Side-chain replacements in a minibinder against a DUF5606 domain-containing protein

The target, from a Bacteroidales bacterium DUF5606 domain-containing protein, has the sequence: MTLKDIYTIAGYPGLFKYVAQGRNGIIVEGIEDKKRMNAFATMKVSSLGDISVFTQTGEIPLIDILKRIREKENANPGPESKDPKVLQVYFESVLPEYDKERVHLSDIKKIVSWYNILQKNNLLSVLDEEEKVDVPEEKEDGKGEENPAKEEKS

The starting minibinder, of 93 residues, has the sequence: GLITAKEARRLIRSQLKGQKGYEIKVVEATKRSLTFEIRFKKKSKELEKVLEKLAQKPVVFRSKDKVVYIYLFKKDGKWIAYLQAYKRRPRNQ

Here is the predicted structure of the unmutated complex.
Amino acid sequence: MTLKDIYTIAGYPGLFKYVAQGRNGIIVEGIEDKKRMNAFATMKVSSLGDISVFTQTGEIPLIDILKRIREKENANPGPESKDPKVLQVYFESVLPEYDKERVHLSDIKKIVSWYNILQKNNLLSVLDEEEKVDVPEEKEDGKGEENPAKEEKS
Amino acid sequence: GLITAKEARRLIRSQLKGQKGYEIKVVEATKRSLTFEIRFKKKSKELEKVLEKLAQKPVVFRSKDKVVYIYLFKKDGKWIAYLQAYKRRPRNQ
């Protein structure tokens, strides 16, 4: 399961996971209550994996923001405060230079709440969609590469 | 990735200017992130204070073509630097 399989639905609290296709939408299960329901095509259903957040220099995928929070909090819960000043200061510590004209307090509240729901339900592993890569061992820049002896052609 | 481990270390060192007695060890890498431990060779109250100040908010580096975010925090008694890099886009508005 990846973040793309996690949904928010307008008018319904909490987060939902994908279960199956239906004829007129999808079947989802509430992450917190484990109840299944039809998310019909007329509902506003959004995958968390498709969300990006505006910055002054472009946009950043939600998954990367959630990863920053996970690293900052050592996978512990984030803030549960509803105080606008507390949330805004917190979000600036996670995503400096977010676009304050396009990103509203309600968006910040949702992002922090989504992290906390995933954390509380032991689902932070959905953020690990990228394959880890090996990092080459450090080398001095003094050209430690050996030049093989070149055989002269005649 | 948009940033190499060598370049990332250089950026981290630039924030620790004037400090000595540490090393920056790679812990993990993905296509879009690098994680380092800043390891003290010996205990340093001054270096600890610098890191605590830097940890208050991310450090942002902007170049011609990319933006690099550096997150400094303490995890299980260790200082961690978590870096992400993105392509820079001009705003049209």

The target site combines a helical surface of mixed charge (Asp64, Arg68, Glu71, Lys72), loops around Thr57 and Pro96, and a largely acidic stretch from Glu130 to Glu138. All structures and outcomes described here are computed, not measured. Each variant is compared with the parent sequence, the best design up to that point, beginning with a starting design that has no reliable pose on the target.

In the p.Thr30Asp/p.Pro58Gln/p.Val60Ile/p.Tyr71Trp variant, predicted recognition of the target is poorer than in the parent sequence. Neither design can be placed with confidence, so contacts cannot explain the difference.

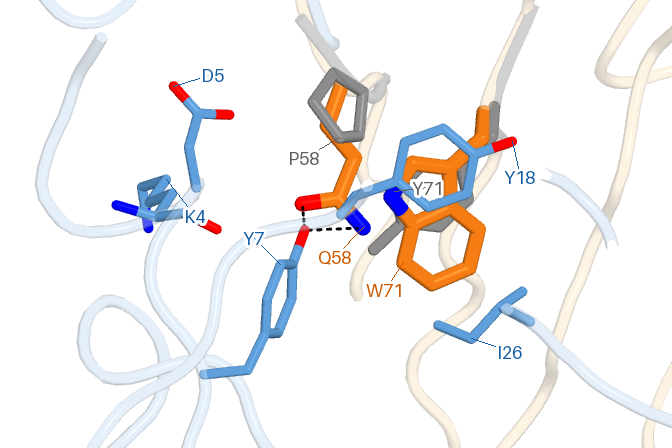
Binder replacements p.Tyr71Trp/p.Pro58Gln near target Lys4, Asp5, Tyr7, Tyr18 and Ile26, with the old binder laid onto the new pose (old side chains gray, new ones orange, target residues blue). Only one of the repeated predictions is pictured each time, with dashes for its possible hydrogen bonds; the text counts only contacts that most of the models share.

The pair p.Tyr71Asp/p.Lys75Arg likely favors complex formation, and this variant becomes the parent sequence. A defined pose emerges in which Asp71, on binder strand 4, forms a salt bridge with target Arg68. On the same strand, Arg75 pairs with target Glu71 and hydrogen-bonds to its backbone and to target Asn74. Matching the site's mixed charges plausibly sets the binder's orientation.

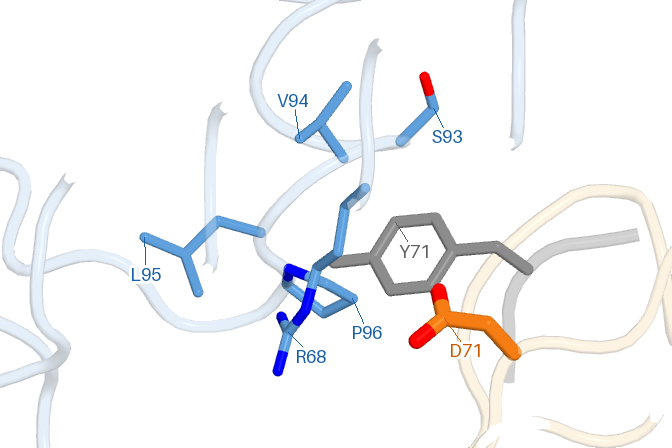
Binder replacement p.Tyr71Asp with target Arg68 and Ser93 to Pro96.

Checked in silico, p.Gly21His/p.Arg32His looks like a downgrade. Binder Gly21 has no persistent partner, but loop residue Arg32 bridges target Asp64 and Glu130 in the parent sequence. Histidine, shorter and mostly neutral, probably cannot do the same, and the pose becomes uncertain.

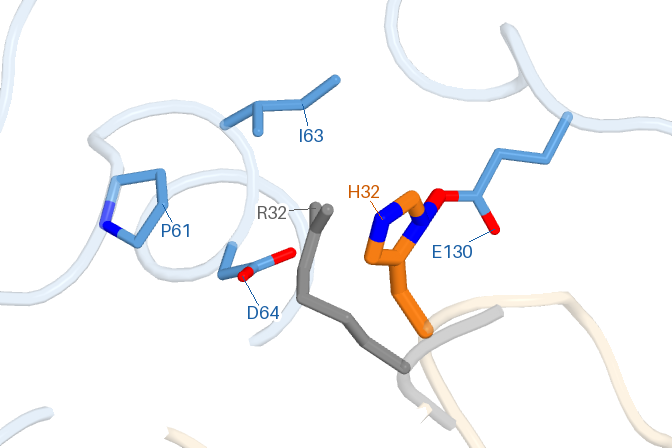
Binder replacement p.Arg32His with target Pro61, Ile63, Asp64 and Glu130.

The sequence containing p.Gln15Phe/p.Tyr22Phe/p.Lys31Thr/p.Phe73Tyr is predicted to bind far more tightly and is carried forward. Binder Tyr73 adds a hydrogen bond to the existing packing against target Glu71, while binder positions 15 and 22 still lack lasting contacts and position 31 only grazes the acidic stretch. The binder shifts, pairing its Arg13 with target Glu145 and moving its Arg62 from target Glu97 to Gln56. No single replacement can be credited.

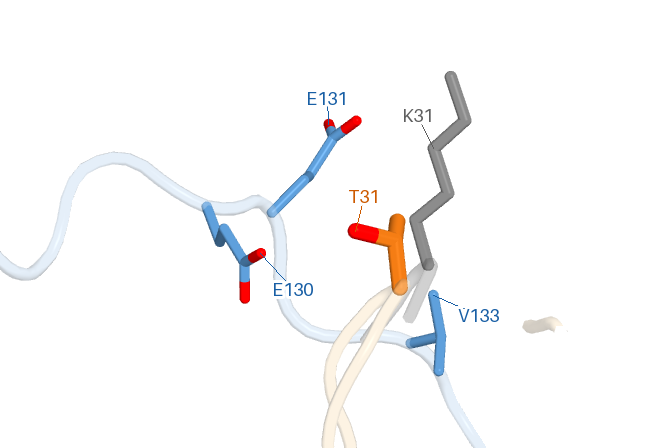
Binder replacement p.Lys31Thr with target Glu130, Glu131 and Val133.

With p.Arg62Tyr/p.Tyr73Phe, the binder is modelled to hold the target more firmly, and both replacements are kept. On binder strand 3, Tyr62 preserves the hydrogen bond to target Gln56 and adds packing against target Thr57. Binder Phe73 loses its hydrogen bond but still rests on target Glu71, which regains a salt bridge to binder Arg75 in the adjusted pose. The hydroxyl at position 73 therefore appears dispensable.

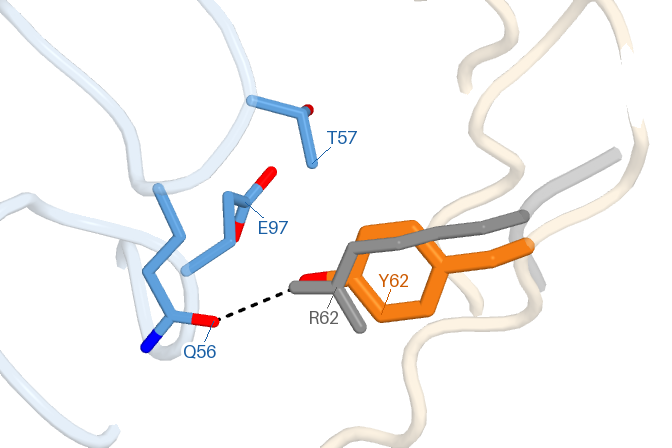
Binder replacement p.Arg62Tyr with target Gln56, Thr57 and Glu97.

For the binder carrying p.Asp71Asn, predicted association is strongly disfavored relative to the parent sequence. Binder Asp71 by now forms a salt bridge with target Lys72, whereas asparagine merely brushes target Arg68, and binder Val60 and Tyr69 slip off target Pro96. Because this lone replacement removes charge while nearly preserving shape, it argues that the carboxylate itself matters.

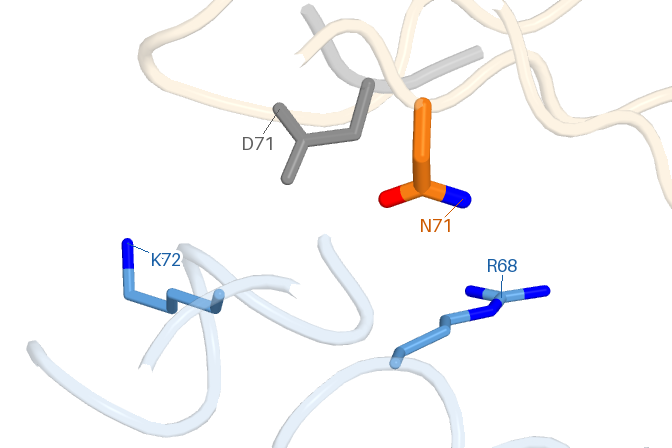
Binder replacement p.Asp71Asn with target Arg68 and Lys72.

In the p.Ala55Gly/p.Gln56Gly/p.Val60Glu/p.Asp71Phe variant, computed recognition is much poorer. Binder Phe71 lies against target Arg68 and Val94 but forfeits the salt bridge. Binder Glu60 loses valine's packing on target Pro96 and Glu97 and may be repelled by the latter. The glycines replace residues without steady contacts, though they could loosen binder helix 2.

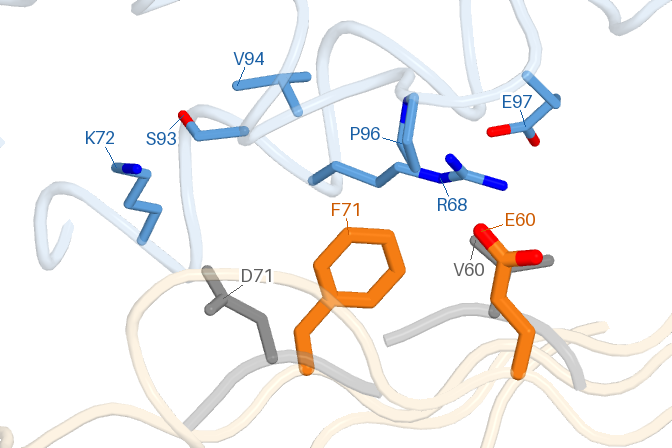
Binder replacements p.Asp71Phe/p.Val60Glu with target Arg68, Lys72, Val94, Pro96 and Glu97.

The pair p.Arg13His/p.Ser33Lys likely disfavors complex formation by a wide margin. Histidine in binder helix 1 loses arginine's salt bridge to target Glu145, and binder Lys33, like the serine before it, scarcely reaches target Glu130. The pose also moves, drawing binder Val60 away from target Pro96 and Glu97.

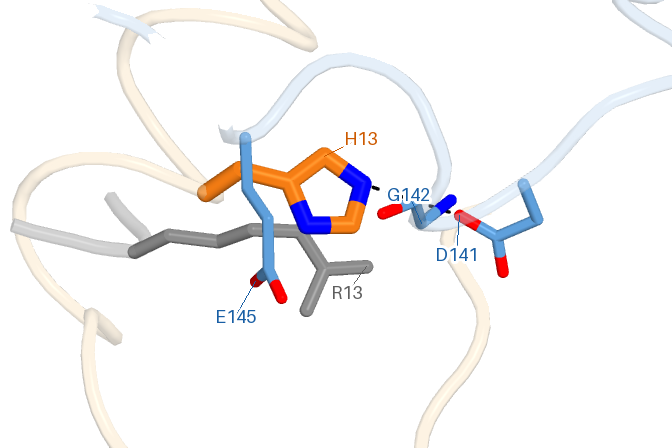
Binder replacement p.Arg13His with target Asp141, Gly142 and Glu145.

Evaluated in silico, p.Ala5Tyr/p.Phe73Arg looks like a major downgrade, with no dependable pose. In the parent sequence, Ala5 lightly touches target Val135 and Phe73 rests on target Glu71. Tyrosine may crowd the first position, while arginine at the second removes an aromatic face and brings positive charge near target Lys72.

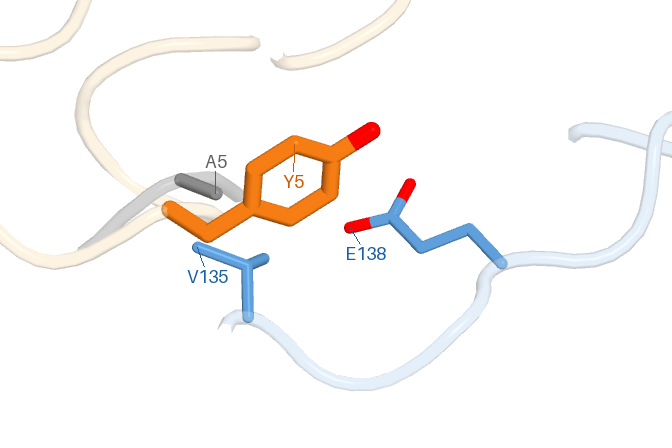
Binder replacement p.Ala5Tyr, laid onto the parent pose, with target Val135 and Glu138.

The sequence containing p.Glu28Asp/p.Thr31His/p.Val67His/p.Tyr82Asp is expected to bind far more loosely and cannot be placed reliably. Binder Thr31 and Val67 make only marginal contacts beforehand, but its Glu28 pairs with target Lys132 and its Tyr82, on strand 5, lies across target Arg68 and Glu71. Shortening the acid and removing the ring are both plausible causes.

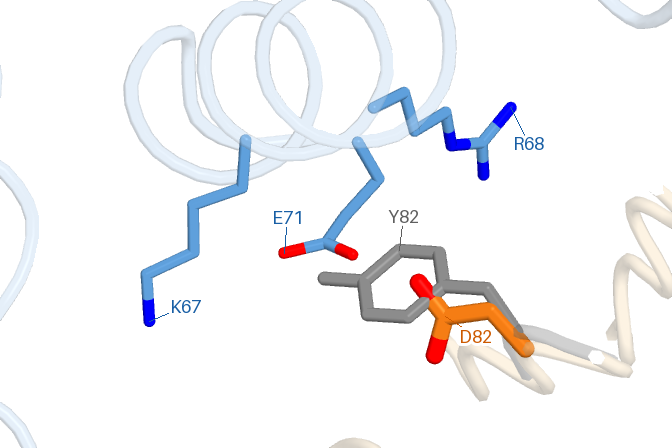
Binder replacement p.Tyr82Asp, laid onto the parent pose, with target Lys67, Arg68 and Glu71.

With p.Arg9Leu/p.Asp71Tyr, the binder is predicted to hold the target much less firmly. Leucine in helix 1 cannot keep arginine's salt bridge to target Glu138, and binder Tyr71 finds no stable partner in place of target Lys72. The result again fits a preference for an acid at position 71.

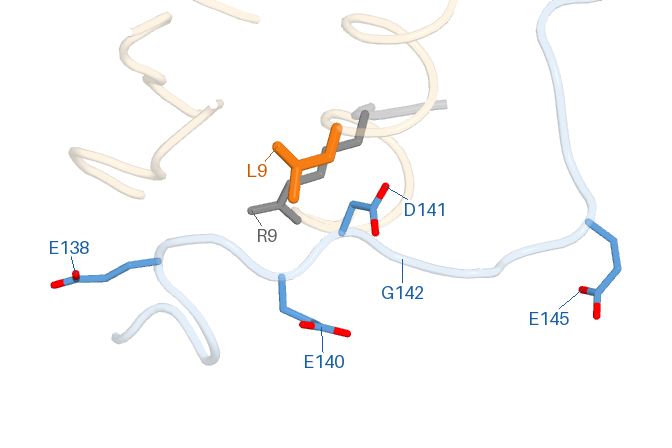
Binder replacement p.Arg9Leu with target Glu138, Glu140, Asp141 and Glu145.

For the binder carrying p.Ala29Phe/p.Arg89Ser, modelled association is strongly disfavored, and the pose is unresolved. In the parent sequence, Ala29 and Arg89 make main-chain hydrogen bonds with target Val133 and Thr57, respectively. A bulky ring might disturb the first pairing, and serine cannot reproduce the salt bridge from Arg89 to target Glu59.

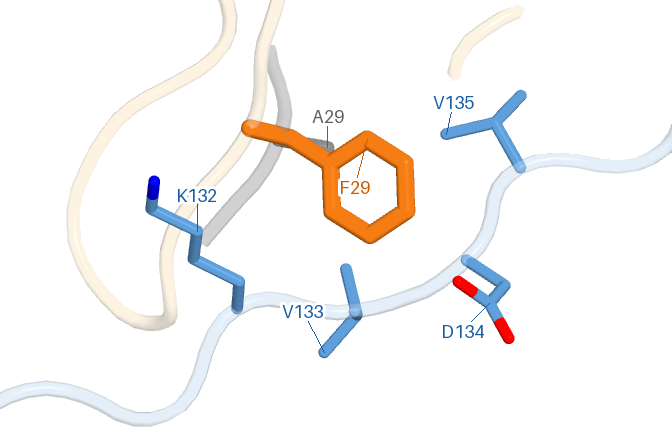
Binder replacement p.Ala29Phe, laid onto the parent pose, with target Lys132 to Val135.

In the p.Tyr86Trp variant, predicted recognition is poorer. On binder strand 5, Tyr86 sits against target Ile60 and hydrogen-bonds to target Glu97. Tryptophan touches both, along with target Arg68, but loses the hydrogen bond and shifts the pose. Broader packing apparently does not compensate for a well-placed hydroxyl.

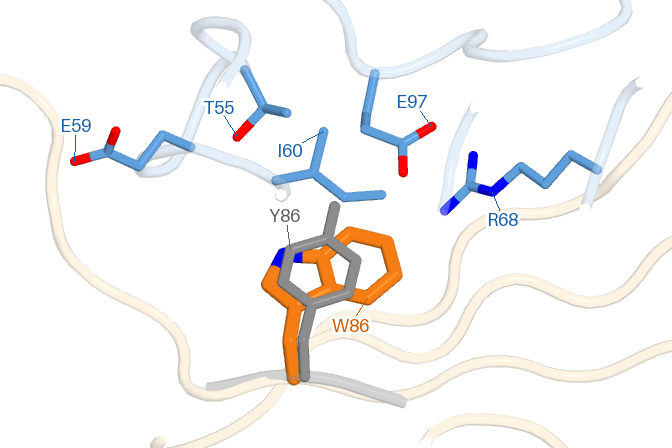
Binder replacement p.Tyr86Trp with target Ile60, Arg68 and Glu97.

The replacement p.Ser14Lys likely favors complex formation and enters the parent sequence. Neither residue at this helix 1 position contacts the target persistently, so the effect seems indirect, perhaps a long-range attraction to the target's acidic tail. In the shifted pose, binder Thr31 and Arg32 gain hydrogen bonds to target Glu130, and binder Leu34 meets target Pro136.

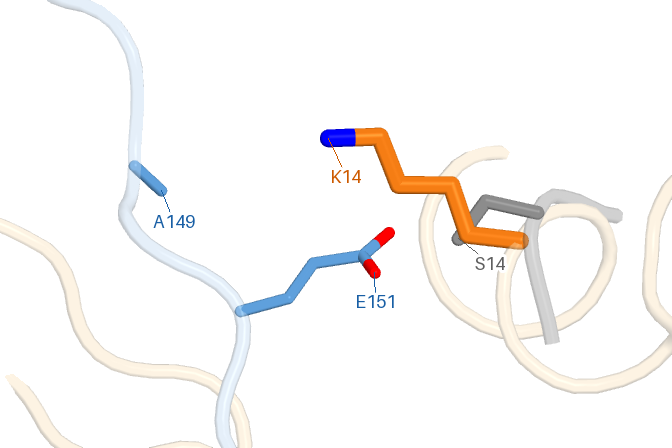
Binder replacement p.Ser14Lys near target Ala149 and Glu151, with the old binder laid onto the new pose.

Assessed in silico, p.Thr4Phe/p.Leu34Trp/p.Ser63Lys/p.Arg91Gln looks like a large downgrade. The aromatic residues at binder positions 4 and 34 lose the packing on target Glu137 and Pro136, respectively, possibly because they are too large. Binder Gln91 lacks arginine's hydrogen bond to the backbone of target Gln56, while binder position 63 remains without a steady partner.

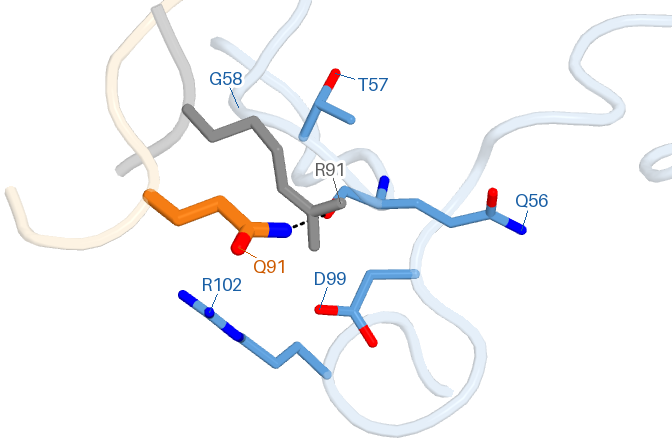
Binder replacement p.Arg91Gln with target Gln56, Thr57, Asp99 and Arg102.

The sequence containing p.Tyr62Ser/p.Tyr82Asn is computed to bind far more loosely, and its placement is uncertain. Small polar side chains replace the rings that cover target Thr57 (binder Tyr62) and target Arg68 and Glu71 (binder Tyr82). The lost packing probably matters, although the two contributions cannot be separated.

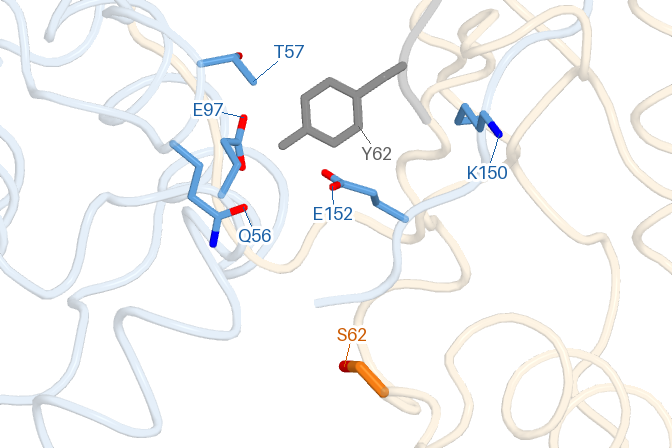
Binder replacement p.Tyr62Ser, laid onto the parent pose, with target Gln56, Thr57 and Glu97.

With p.Arg32Lys/p.Gln84Ser, the binder is expected to hold the target less firmly. Binder Lys32 retains the salt bridges to target Asp64 and Glu130 but not the backbone hydrogen bond to the latter. On binder strand 5, Gln84 hydrogen-bonds to target Arg68 and the backbone of target Asp64, whereas serine only skims Arg68, suggesting that side-chain reach is important here.

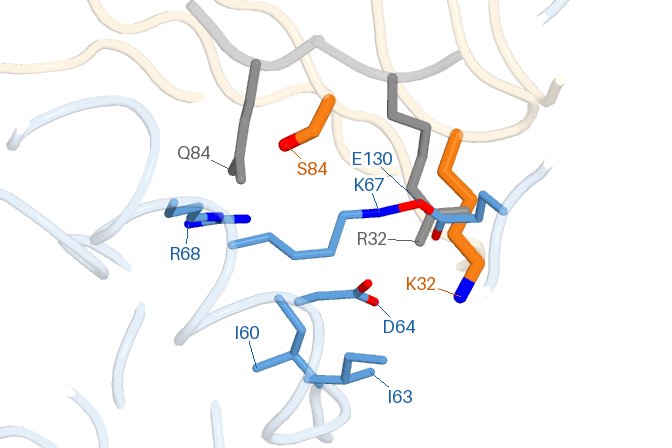
Binder replacements p.Arg32Lys/p.Gln84Ser with target Asp64, Lys67, Arg68 and Glu130.

The best design overall carries p.Ser14Lys/p.Gln15Phe/p.Tyr22Phe/p.Lys31Thr/p.Arg62Tyr/p.Tyr71Asp/p.Lys75Arg. It ranks far above the starting design and has a confidently predicted interface. Its sequence is: GLITAKEARRLIRKFLKGQKGFEIKVVEATTRSLTFEIRFKKKSKELEKVLEKLAQKPVVFYSKDKVVYIDLFKRDGKWIAYLQAYKRRPRNQ

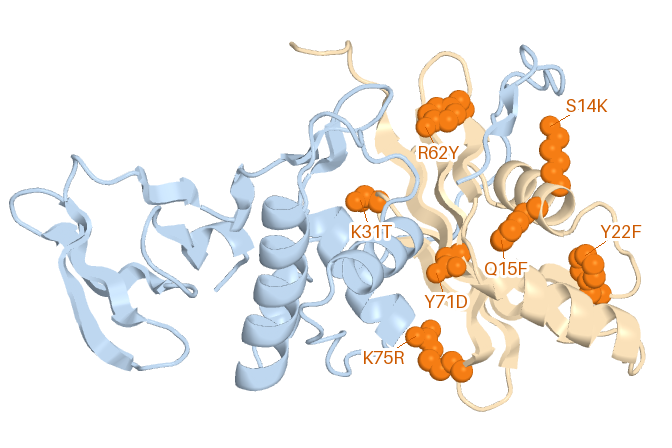
The whole final complex, with the target pale blue, the binder pale orange and side chains that differ from the start as orange spheres.

The predictions favor a binder whose sheet complements the charges of the target's helical surface. The clearest preference is for Asp71 opposite target Lys72 and Arg68, accompanied by Arg75 against target Glu71. Around these pairs, the favored binder packs Phe73 and Tyr82 on that helix, Tyr62 on target Thr57 and Val60 and Tyr69 on target Pro96, while its Gln84 and Tyr86 supply hydrogen bonds. The target's acidic tail appears best met by binder Arg32, by basic residues in helix 1 (Arg9, Arg13, Lys14) and by main-chain pairing at the small Ala5 and Ala29.

The predictions argue most directly against neutralizing binder Asp71 or enlarging Tyr86 to tryptophan. With less certainty, because these replacements come in combination, they also disfavor bulky aromatics at binder positions 4, 5, 29 and 34, charges at 60 and 73, small polar residues at 62, 82 and 84, and the loss of arginines that face target acids.